# Designing a minibinder for a DUF6036 protein

The target is a DUF6036 domain-containing protein from Micromonospora, possibly just one domain of it. Its site combines exposed strands and loops with helices bearing hydrophobic and charged side chains.

Target sequence: MLPDGWRDRLVLVESDNTQPGRGYALDPHDCVVSKLVAGREKDTKFADALLRAGLVKPGVVAERIELLVDLHPLVMKRLRDWIAAYQPGPDVS

Starting binder, 63 residues: QRERERIRRELEEALRDQAQDNDWVIPEFRNENLSPEERERAERALPDEYIARLLRRFDRLAQ

Folding the sequences together gives this model.
């Protein structure tokens, strides 16, 4: 499951090491969201690692969560609650 | 410095663990004359290259 618009955010991957092949990788924010949807321990560790490394921004991840379509409301609540722990600002918790 | 090294180690571990799923890079071959062996090697190399790029980005943030 990927956030709407993910195809427009793909990142080209090619170098001398991959020739003659090239590929398109998910934008790191879309990748993080897809892993949070999957929800395995290693998936949430991946998301946490990218956030702590500063490679993805919590606000952008939160925006991408809202681009998910046709997910169960409990799944959406889980994702919103999860990312809320990483966001600074006016807090409702 | 020690905290950054720990973050990097955990980042690399998480990235390599996820590369085993092979579900985050979409191969595209501009040359259709590739042998099956050439295609397979490229498909294996693409996740490793993406991991390397993310680690390089992290290392640049340290500068």
């Amino acid at each position: 499951m990927l956030p709407d618009g993910w195809r427009d955010r793909l990142v080209l991957v090619e170098s001398d090491n991959t020739q003659p092949g090239r590929g398109y990788a998910l934008d790191p924010h879309d990748c993080v969201v897809s892993k949070l949807v999957a929800g395995r321990e290693k998936d949430t560790k991946f998301a946490d690692a990218l956030l702590r490394a500063g490679l993805v921004k919590p606000g952008v991840v939160a925006e991408r969560i809202e681009l998910l379509v046709d997910l169960h409301p409990l799944v959406m609540k889980r994702l919103r609650d999860w990312i809320a722990a990483y966001q600074p600002g006016p807090d409702v918790s | 410095q020690r905290e950054r090294e720990r973050i990097r180690r955990e980042l690399e571990e998480a990235l390599r663990d996820q590369a085993q799923d092979n579900d985050w890079v979409i191969p595209e071959f501009r040359n259709e004359n590739l042998s099956p062996e050439e295609r397979e090697r490229a498909e294996r190399a693409l996740p490793d290259e993406y991991i390397a790029r993310l680690l390089r980005r992290f290392d640049r943030l340290a500068q």

All structures and binding changes here are computed by a model, not measured. Each round makes replacements in the incumbent, the best binder so far.

## Round 1: E to I at position 28, L to V at 34, Y to R at 50

Binder E28 hydrogen-bonds to target R22 and Y24, L34 touches target P20, and Y50 contacts target A25 and L26. What does replacing all three do?

Prediction: Binding is much weaker. No reliable pose emerges, and this round alone cannot apportion blame.

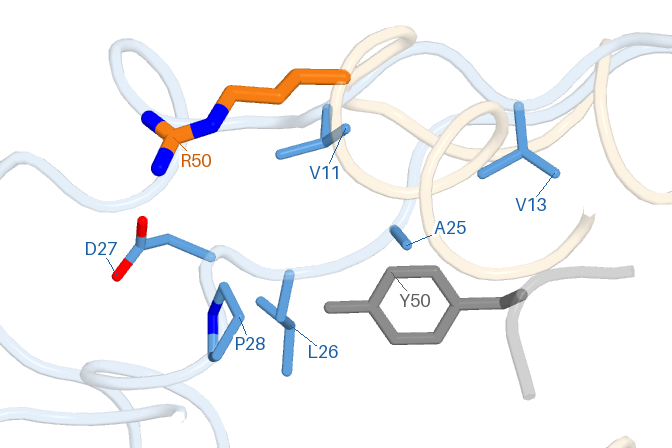
Y to R at position 50, overlaid on the incumbent's pose near target A25 and L26 (old side chain gray, new orange, target blue). Here and below, any dashes link polar atoms that lie close in one sampled model; the discussion ignores those that don't recur across predictions.

## Round 2: I to L at position 7, E to I at 28, Y to R at 50

Binder I7 rests against target A53. What if leucine replaces it, alongside the same replacements at 28 and 50?

Prediction: Again binding is far weaker, with no dependable pose. Suspicion falls on the shared replacements.

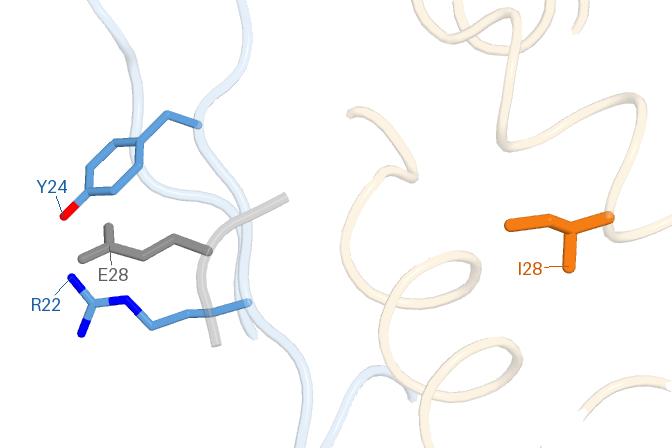
E to I at position 28, overlaid near target R22 and Y24.

## Round 3: A to S at position 42

Binder A42 grazes target T18 and G21. Does adding a hydroxyl matter?

Prediction: Binding is about the same. Serine brushes these residues and target R22 without a steady hydrogen bond.

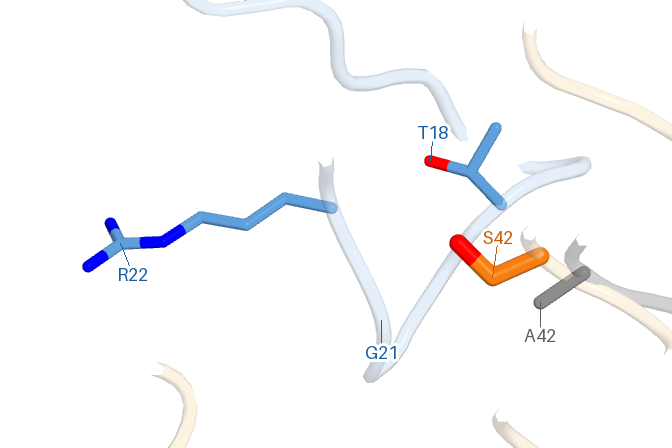
A to S at position 42, with target T18, G21 and R22.

## Round 4: Y to R at position 50

Binder Y50 lies against target A25 and hydrogen-bonds to the target's L26 backbone. How does arginine fare alone?

Prediction: Binding weakens greatly and the pose becomes uncertain. This replacement could explain rounds 1 and 2; perhaps this design needs the rigid ring to seat its second helix.

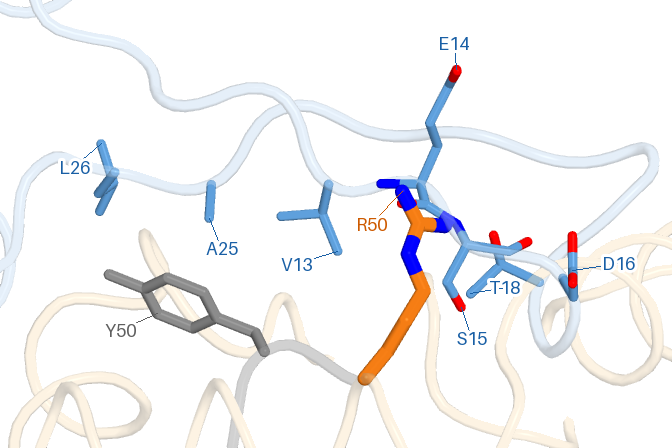
Y to R at position 50, overlaid near target V13, A25 and L26.

## Round 5: L to I at position 46

Binder L46 nestles among target V13, T18, R22 and G23. What does its isomer do?

Prediction: Binding is essentially unchanged. Isoleucine, equally large and hydrophobic, reaches the same residues.

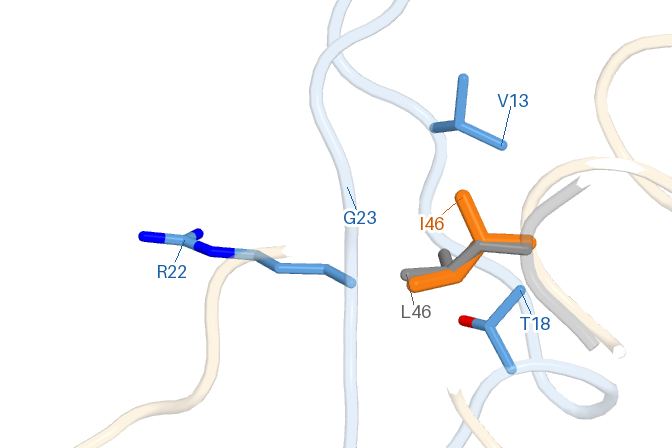
L to I at position 46, with target V13, T18, R22 and G23.

## Round 6: E to N at position 49

Binder E49 touches target V13 and hydrogen-bonds to target S15. What follows from a shorter, neutral asparagine?

Prediction: Binding holds level. The hydrogen bond disappears and only glancing contacts remain, suggesting that bond contributes little.

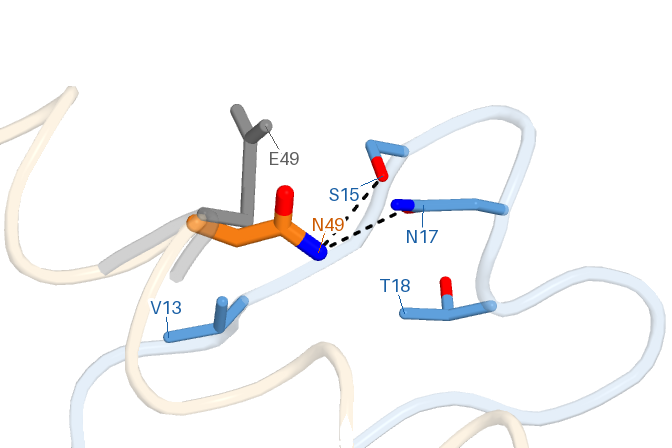
E to N at position 49, with target V13 and S15.

## Round 7: R to W at position 6, A to R at 42, E to W at 49

Binder R6 sits near the like-charged target R52, A42 skims target T18 and G21, and E49 meets target V13 and S15. What does extra bulk bring?

Prediction: There is little net change in binding. W6 removes the repulsion but finds no partner, R42 makes only light contact, and W49 covers target V13 through S15. Binder L34 and L46 lose some packing, possibly cancelling any gains.

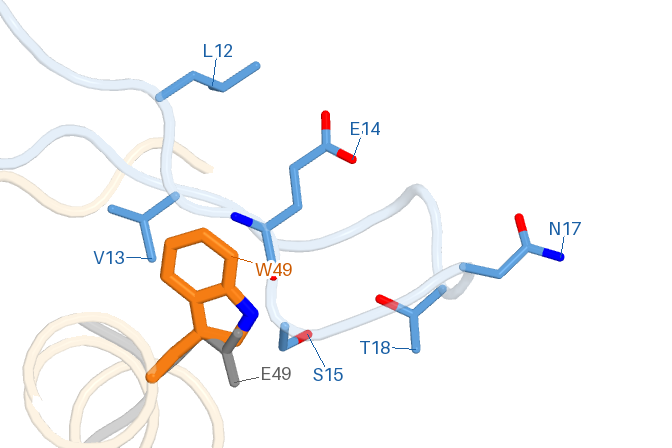
E to W at position 49, with target V13, E14 and S15.

## Round 8: P to N at position 27

P27, in the binder's strand, lightly touches target R22 and G23. How does the more flexible asparagine compare?

Prediction: Binding stays similar. N27 grazes target Y24, and binder E28 gains a salt bridge to target R7, without evident benefit.

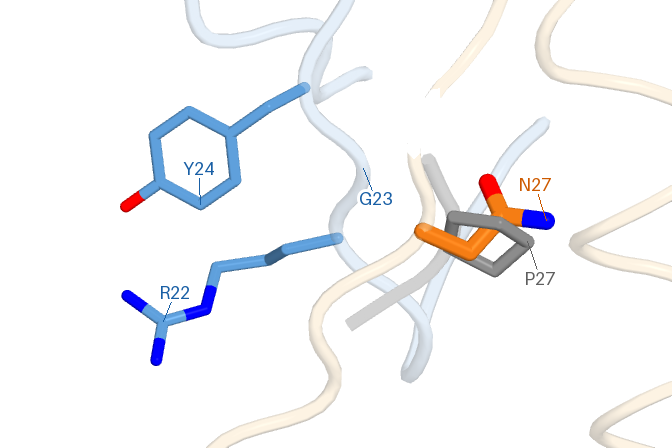
P to N at position 27, with target R22, G23 and Y24.

## Round 9: R to Q at position 53

Binder R53 hydrogen-bonds to the target backbone at L12 and E14 and leans on target V13. What happens with glutamine?

Prediction: Binding hardly moves. The shorter side chain loses those bonds, so they appear dispensable here.

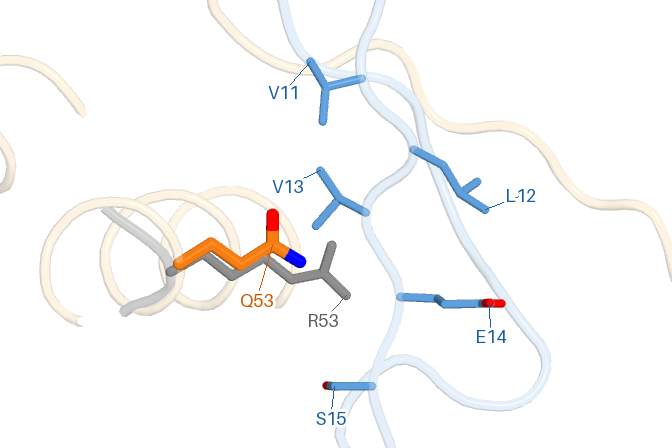
R to Q at position 53, with target L12, V13 and E14.

## Round 10: L to I at position 46, Y to R at 50, R to A at 57

The starting design is still the incumbent. Its L46 sits by target V13 and T18, Y50 by target A25 and L26, and R57 against target L55. How does this combination fare?

Prediction: Binding is stronger, and this becomes the incumbent. I46 and R50 preserve their predecessors' contacts, while A57 scarcely reaches target L55. Removing R57 may ease repulsion along a helix also carrying R50 and R53, but that replacement is never tested alone.

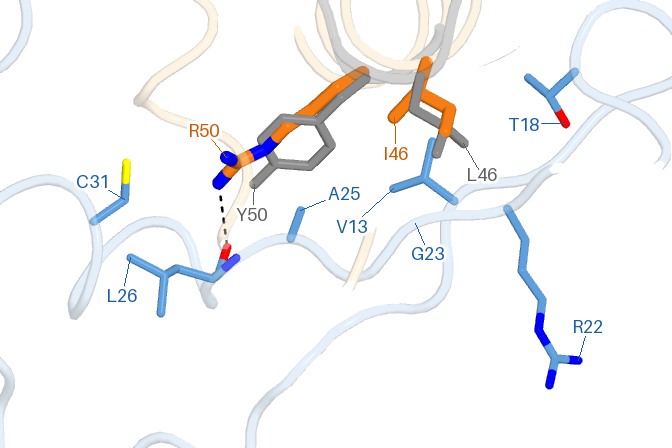
L to I at position 46 and Y to R at 50, with target V13, T18, A25 and L26.

## Round 11: Q to Y at position 18, R to E at 50, R to Y at 53

Binder Q18 hydrogen-bonds to target K35, K42 and D43, while binder R50 and R53 bond to the target backbone. What do two tyrosines and a glutamate do?

Prediction: Much weaker binding results. Y18 packs well but keeps only the hydrogen bond to target D43, and positions 50 and 53 lose their backbone bonds. These losses may add up, though none is isolated.

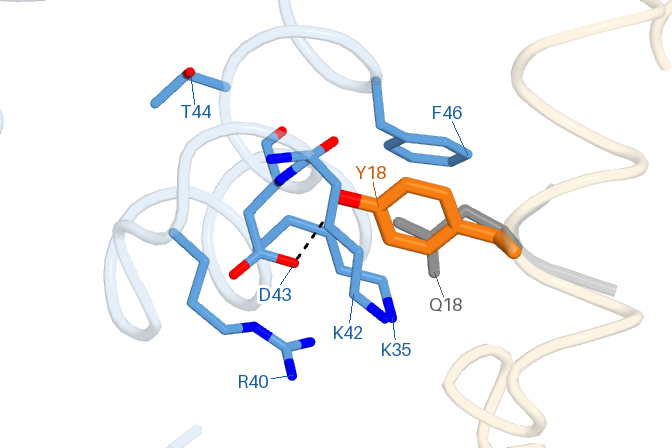
Q to Y at position 18, with target K35, K42, D43 and F46.

## Round 12: I to M at position 46

Binder I46 contacts target V13, T18, R22 and G23. How does unbranched methionine compare?

Prediction: Binding is far weaker, without a trustworthy pose. Since leucine and isoleucine both fit, this patch seems to prefer compact, branched side chains.

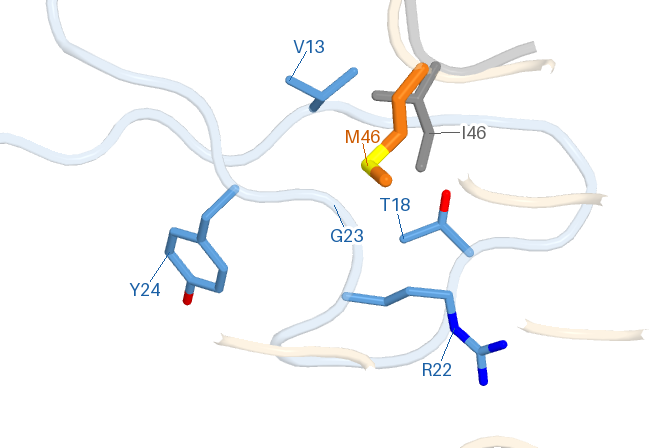
I to M at position 46, with target V13, T18 and R22.

## Round 13: L to Y at position 11

Binder L11 sits among target A49, L50, A53 and L55. What does tyrosine do there?

Prediction: Binding weakens sharply, and the binder cannot be placed reliably. The larger, hydroxyl-tipped ring probably fits this hydrophobic patch poorly.

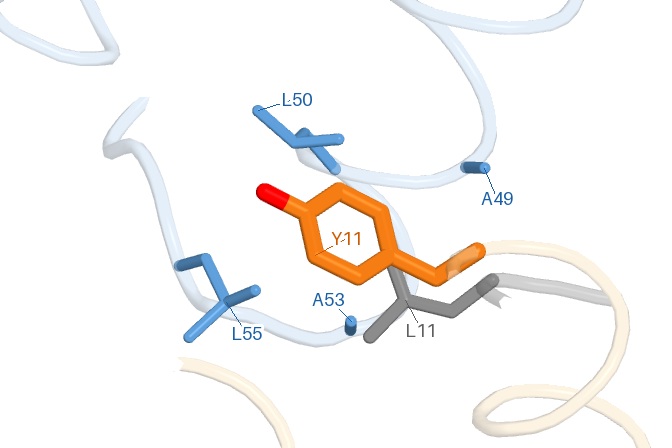
L to Y at position 11, overlaid near target A49, L50, A53 and L55.

## Round 14: A to E at position 57

Binder A57 just reaches target L55. What if it becomes glutamate?

Prediction: The result is much weaker binding and no settled pose. Arginine could lay its long stem against target L55, whereas glutamate may bring its charge too near that hydrophobic residue.

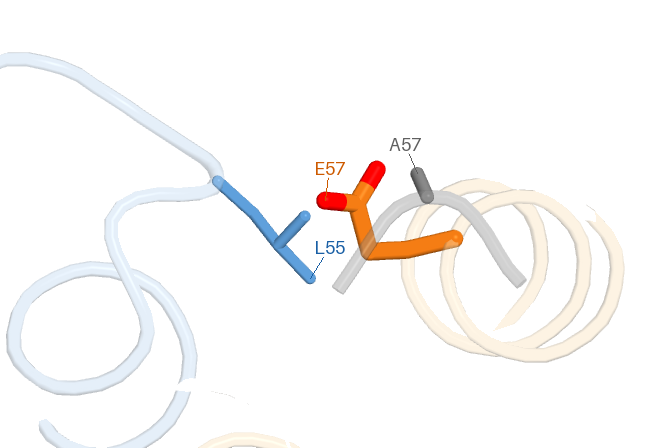
A to E at position 57, overlaid near target L55.

## Round 15: E to K at position 10, L to I at 15, E to K at 28

In the incumbent, E10 forms a salt bridge with target R52, L15 touches target F46, and E28 has no stable partner. What do two charge reversals and an isomer produce?

Prediction: Binding becomes far weaker, with an unresolved pose. The lysines may repel target R52 and R22, but altered packing at position 15 could also contribute.

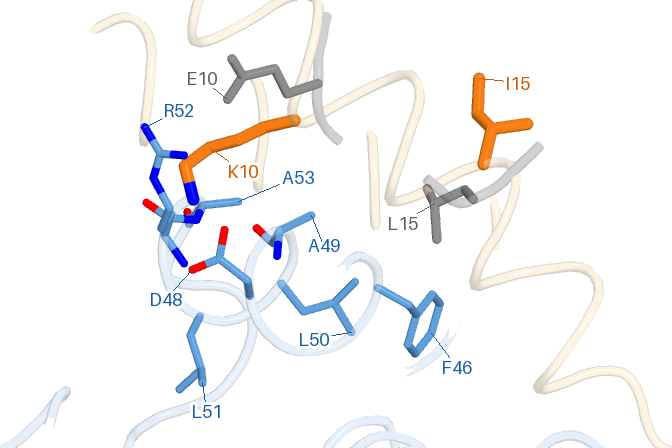
L to I at position 15 and E to K at 10, overlaid near target F46 and R52.

## Round 16: A to S at position 42

Binder A42 now rests against target G21. What does serine do in this setting?

Prediction: Binding is much stronger, making this the incumbent. S42 hydrogen-bonds to the target backbone at T18 and G21; elsewhere, binder D21 gains a salt bridge to target K35, and binder E28 pairs backbones with target R22. Serine was neutral in round 3, so round 10's replacements probably bring its hydroxyl within reach.

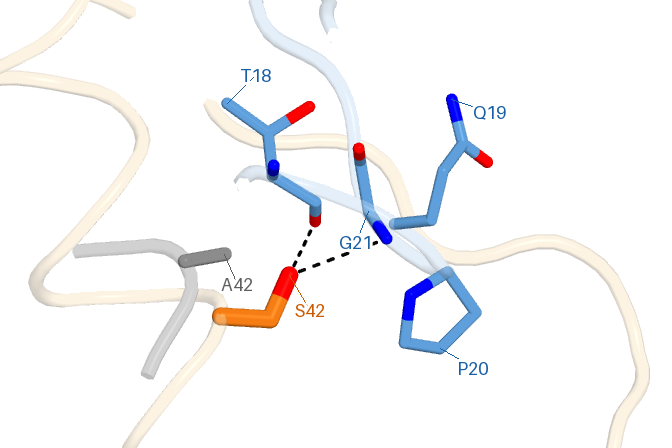
A to S at position 42, with target T18 through G21.

## Round 17: R to D at position 56

Binder R56 makes no lasting target contact. Does reversing its charge matter?

Prediction: Binding is much weaker. Aspartate has no steady partner either, so the contacts do not explain the loss.

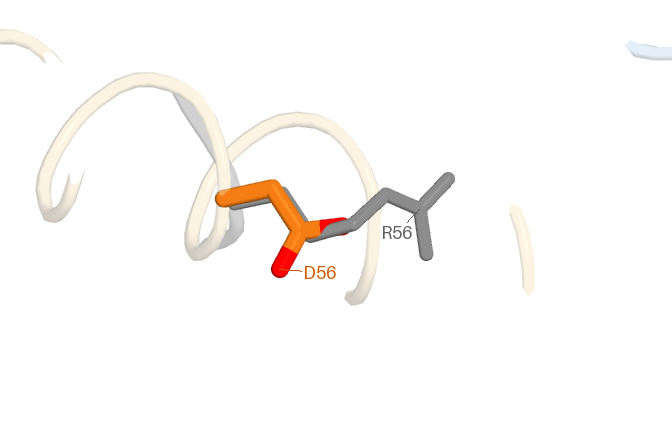
R to D at position 56, with no target residue near enough to draw.

## Round 18: R to L at position 4, Q to E at 20, A to Q at 52

Binder R4, Q20 and A52 all lack persistent target contacts. What comes of replacing them together?

Prediction: Far weaker binding follows, with no convincing pose. The contacts offer no explanation.

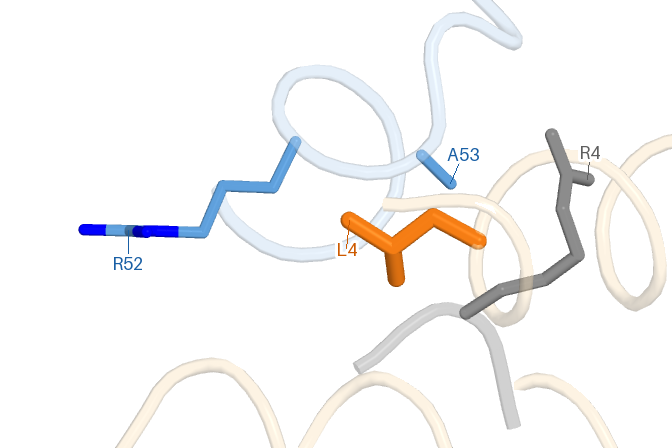
R to L at position 4, with target R52 and A53.

## Round 19: P to V at position 47

P47, in the binder's second helix, has no regular contact with the target. What does valine change?

Prediction: Binding is stronger, and the replacement is kept. V47 also stays off the target, but binder I46 gains packing against target V13, while binder E49 loses its hydrogen bond to target S15. Proline lacks a backbone NH, so valine may make the helix more regular.

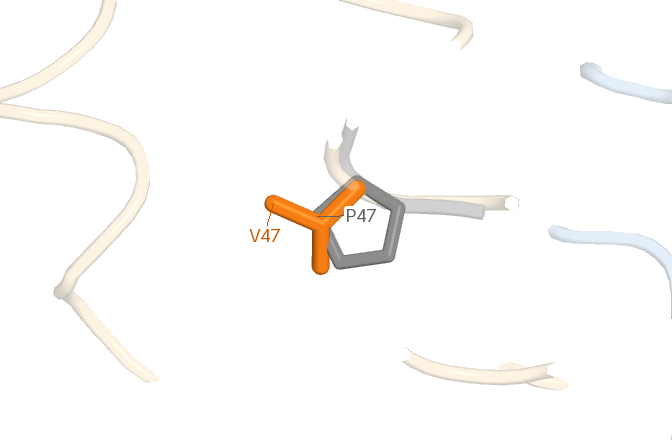
P to V at position 47, with no target residue near enough to draw.

## What this target wants

The best design overall carries the replacements from rounds 10, 16 and 19, giving S42, I46, V47, R50 and A57. Its predicted binding is much stronger than the starting design's, and its interface is confidently modelled.

Final binder: QRERERIRRELEEALRDQAQDNDWVIPEFRNENLSPEERERSERAIVDERIARLLRAFDRLAQ

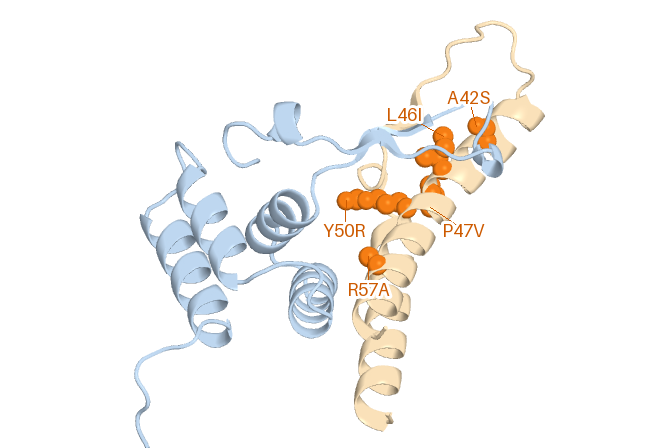
The final complex, with the target pale blue, the binder pale orange and replaced side chains as orange spheres.

The predictions favor hydrophobic residues at binder positions 7, 11 and 15, especially leucine at 11, facing the target's patch from F46 to L55. In the modelled interface, acidic binder residues E3, E10, D17, D21 and D23 complement target K35, R40, K42 and R52. Binder Q18 supplies hydrogen bonds, and binder I26 and E28 pair backbones with target Y24 and R22. Most of these contacts are not tested individually.

On the binder's second helix, the predictions favor a small hydrogen-bond donor at 42, a branched hydrophobic residue at 46, valine over proline at 47, and a donor at 50 that reaches the target's L26 backbone. Context matters: R50 succeeds only alongside I46 and A57, and S42 helps only once those are present. Positions 27, 49 and 53 look tolerant in the starting design.

The predictions argue against tyrosine at 11, methionine at 46 and acids at 56 or 57, and against assuming that a residue without target contacts is free to change.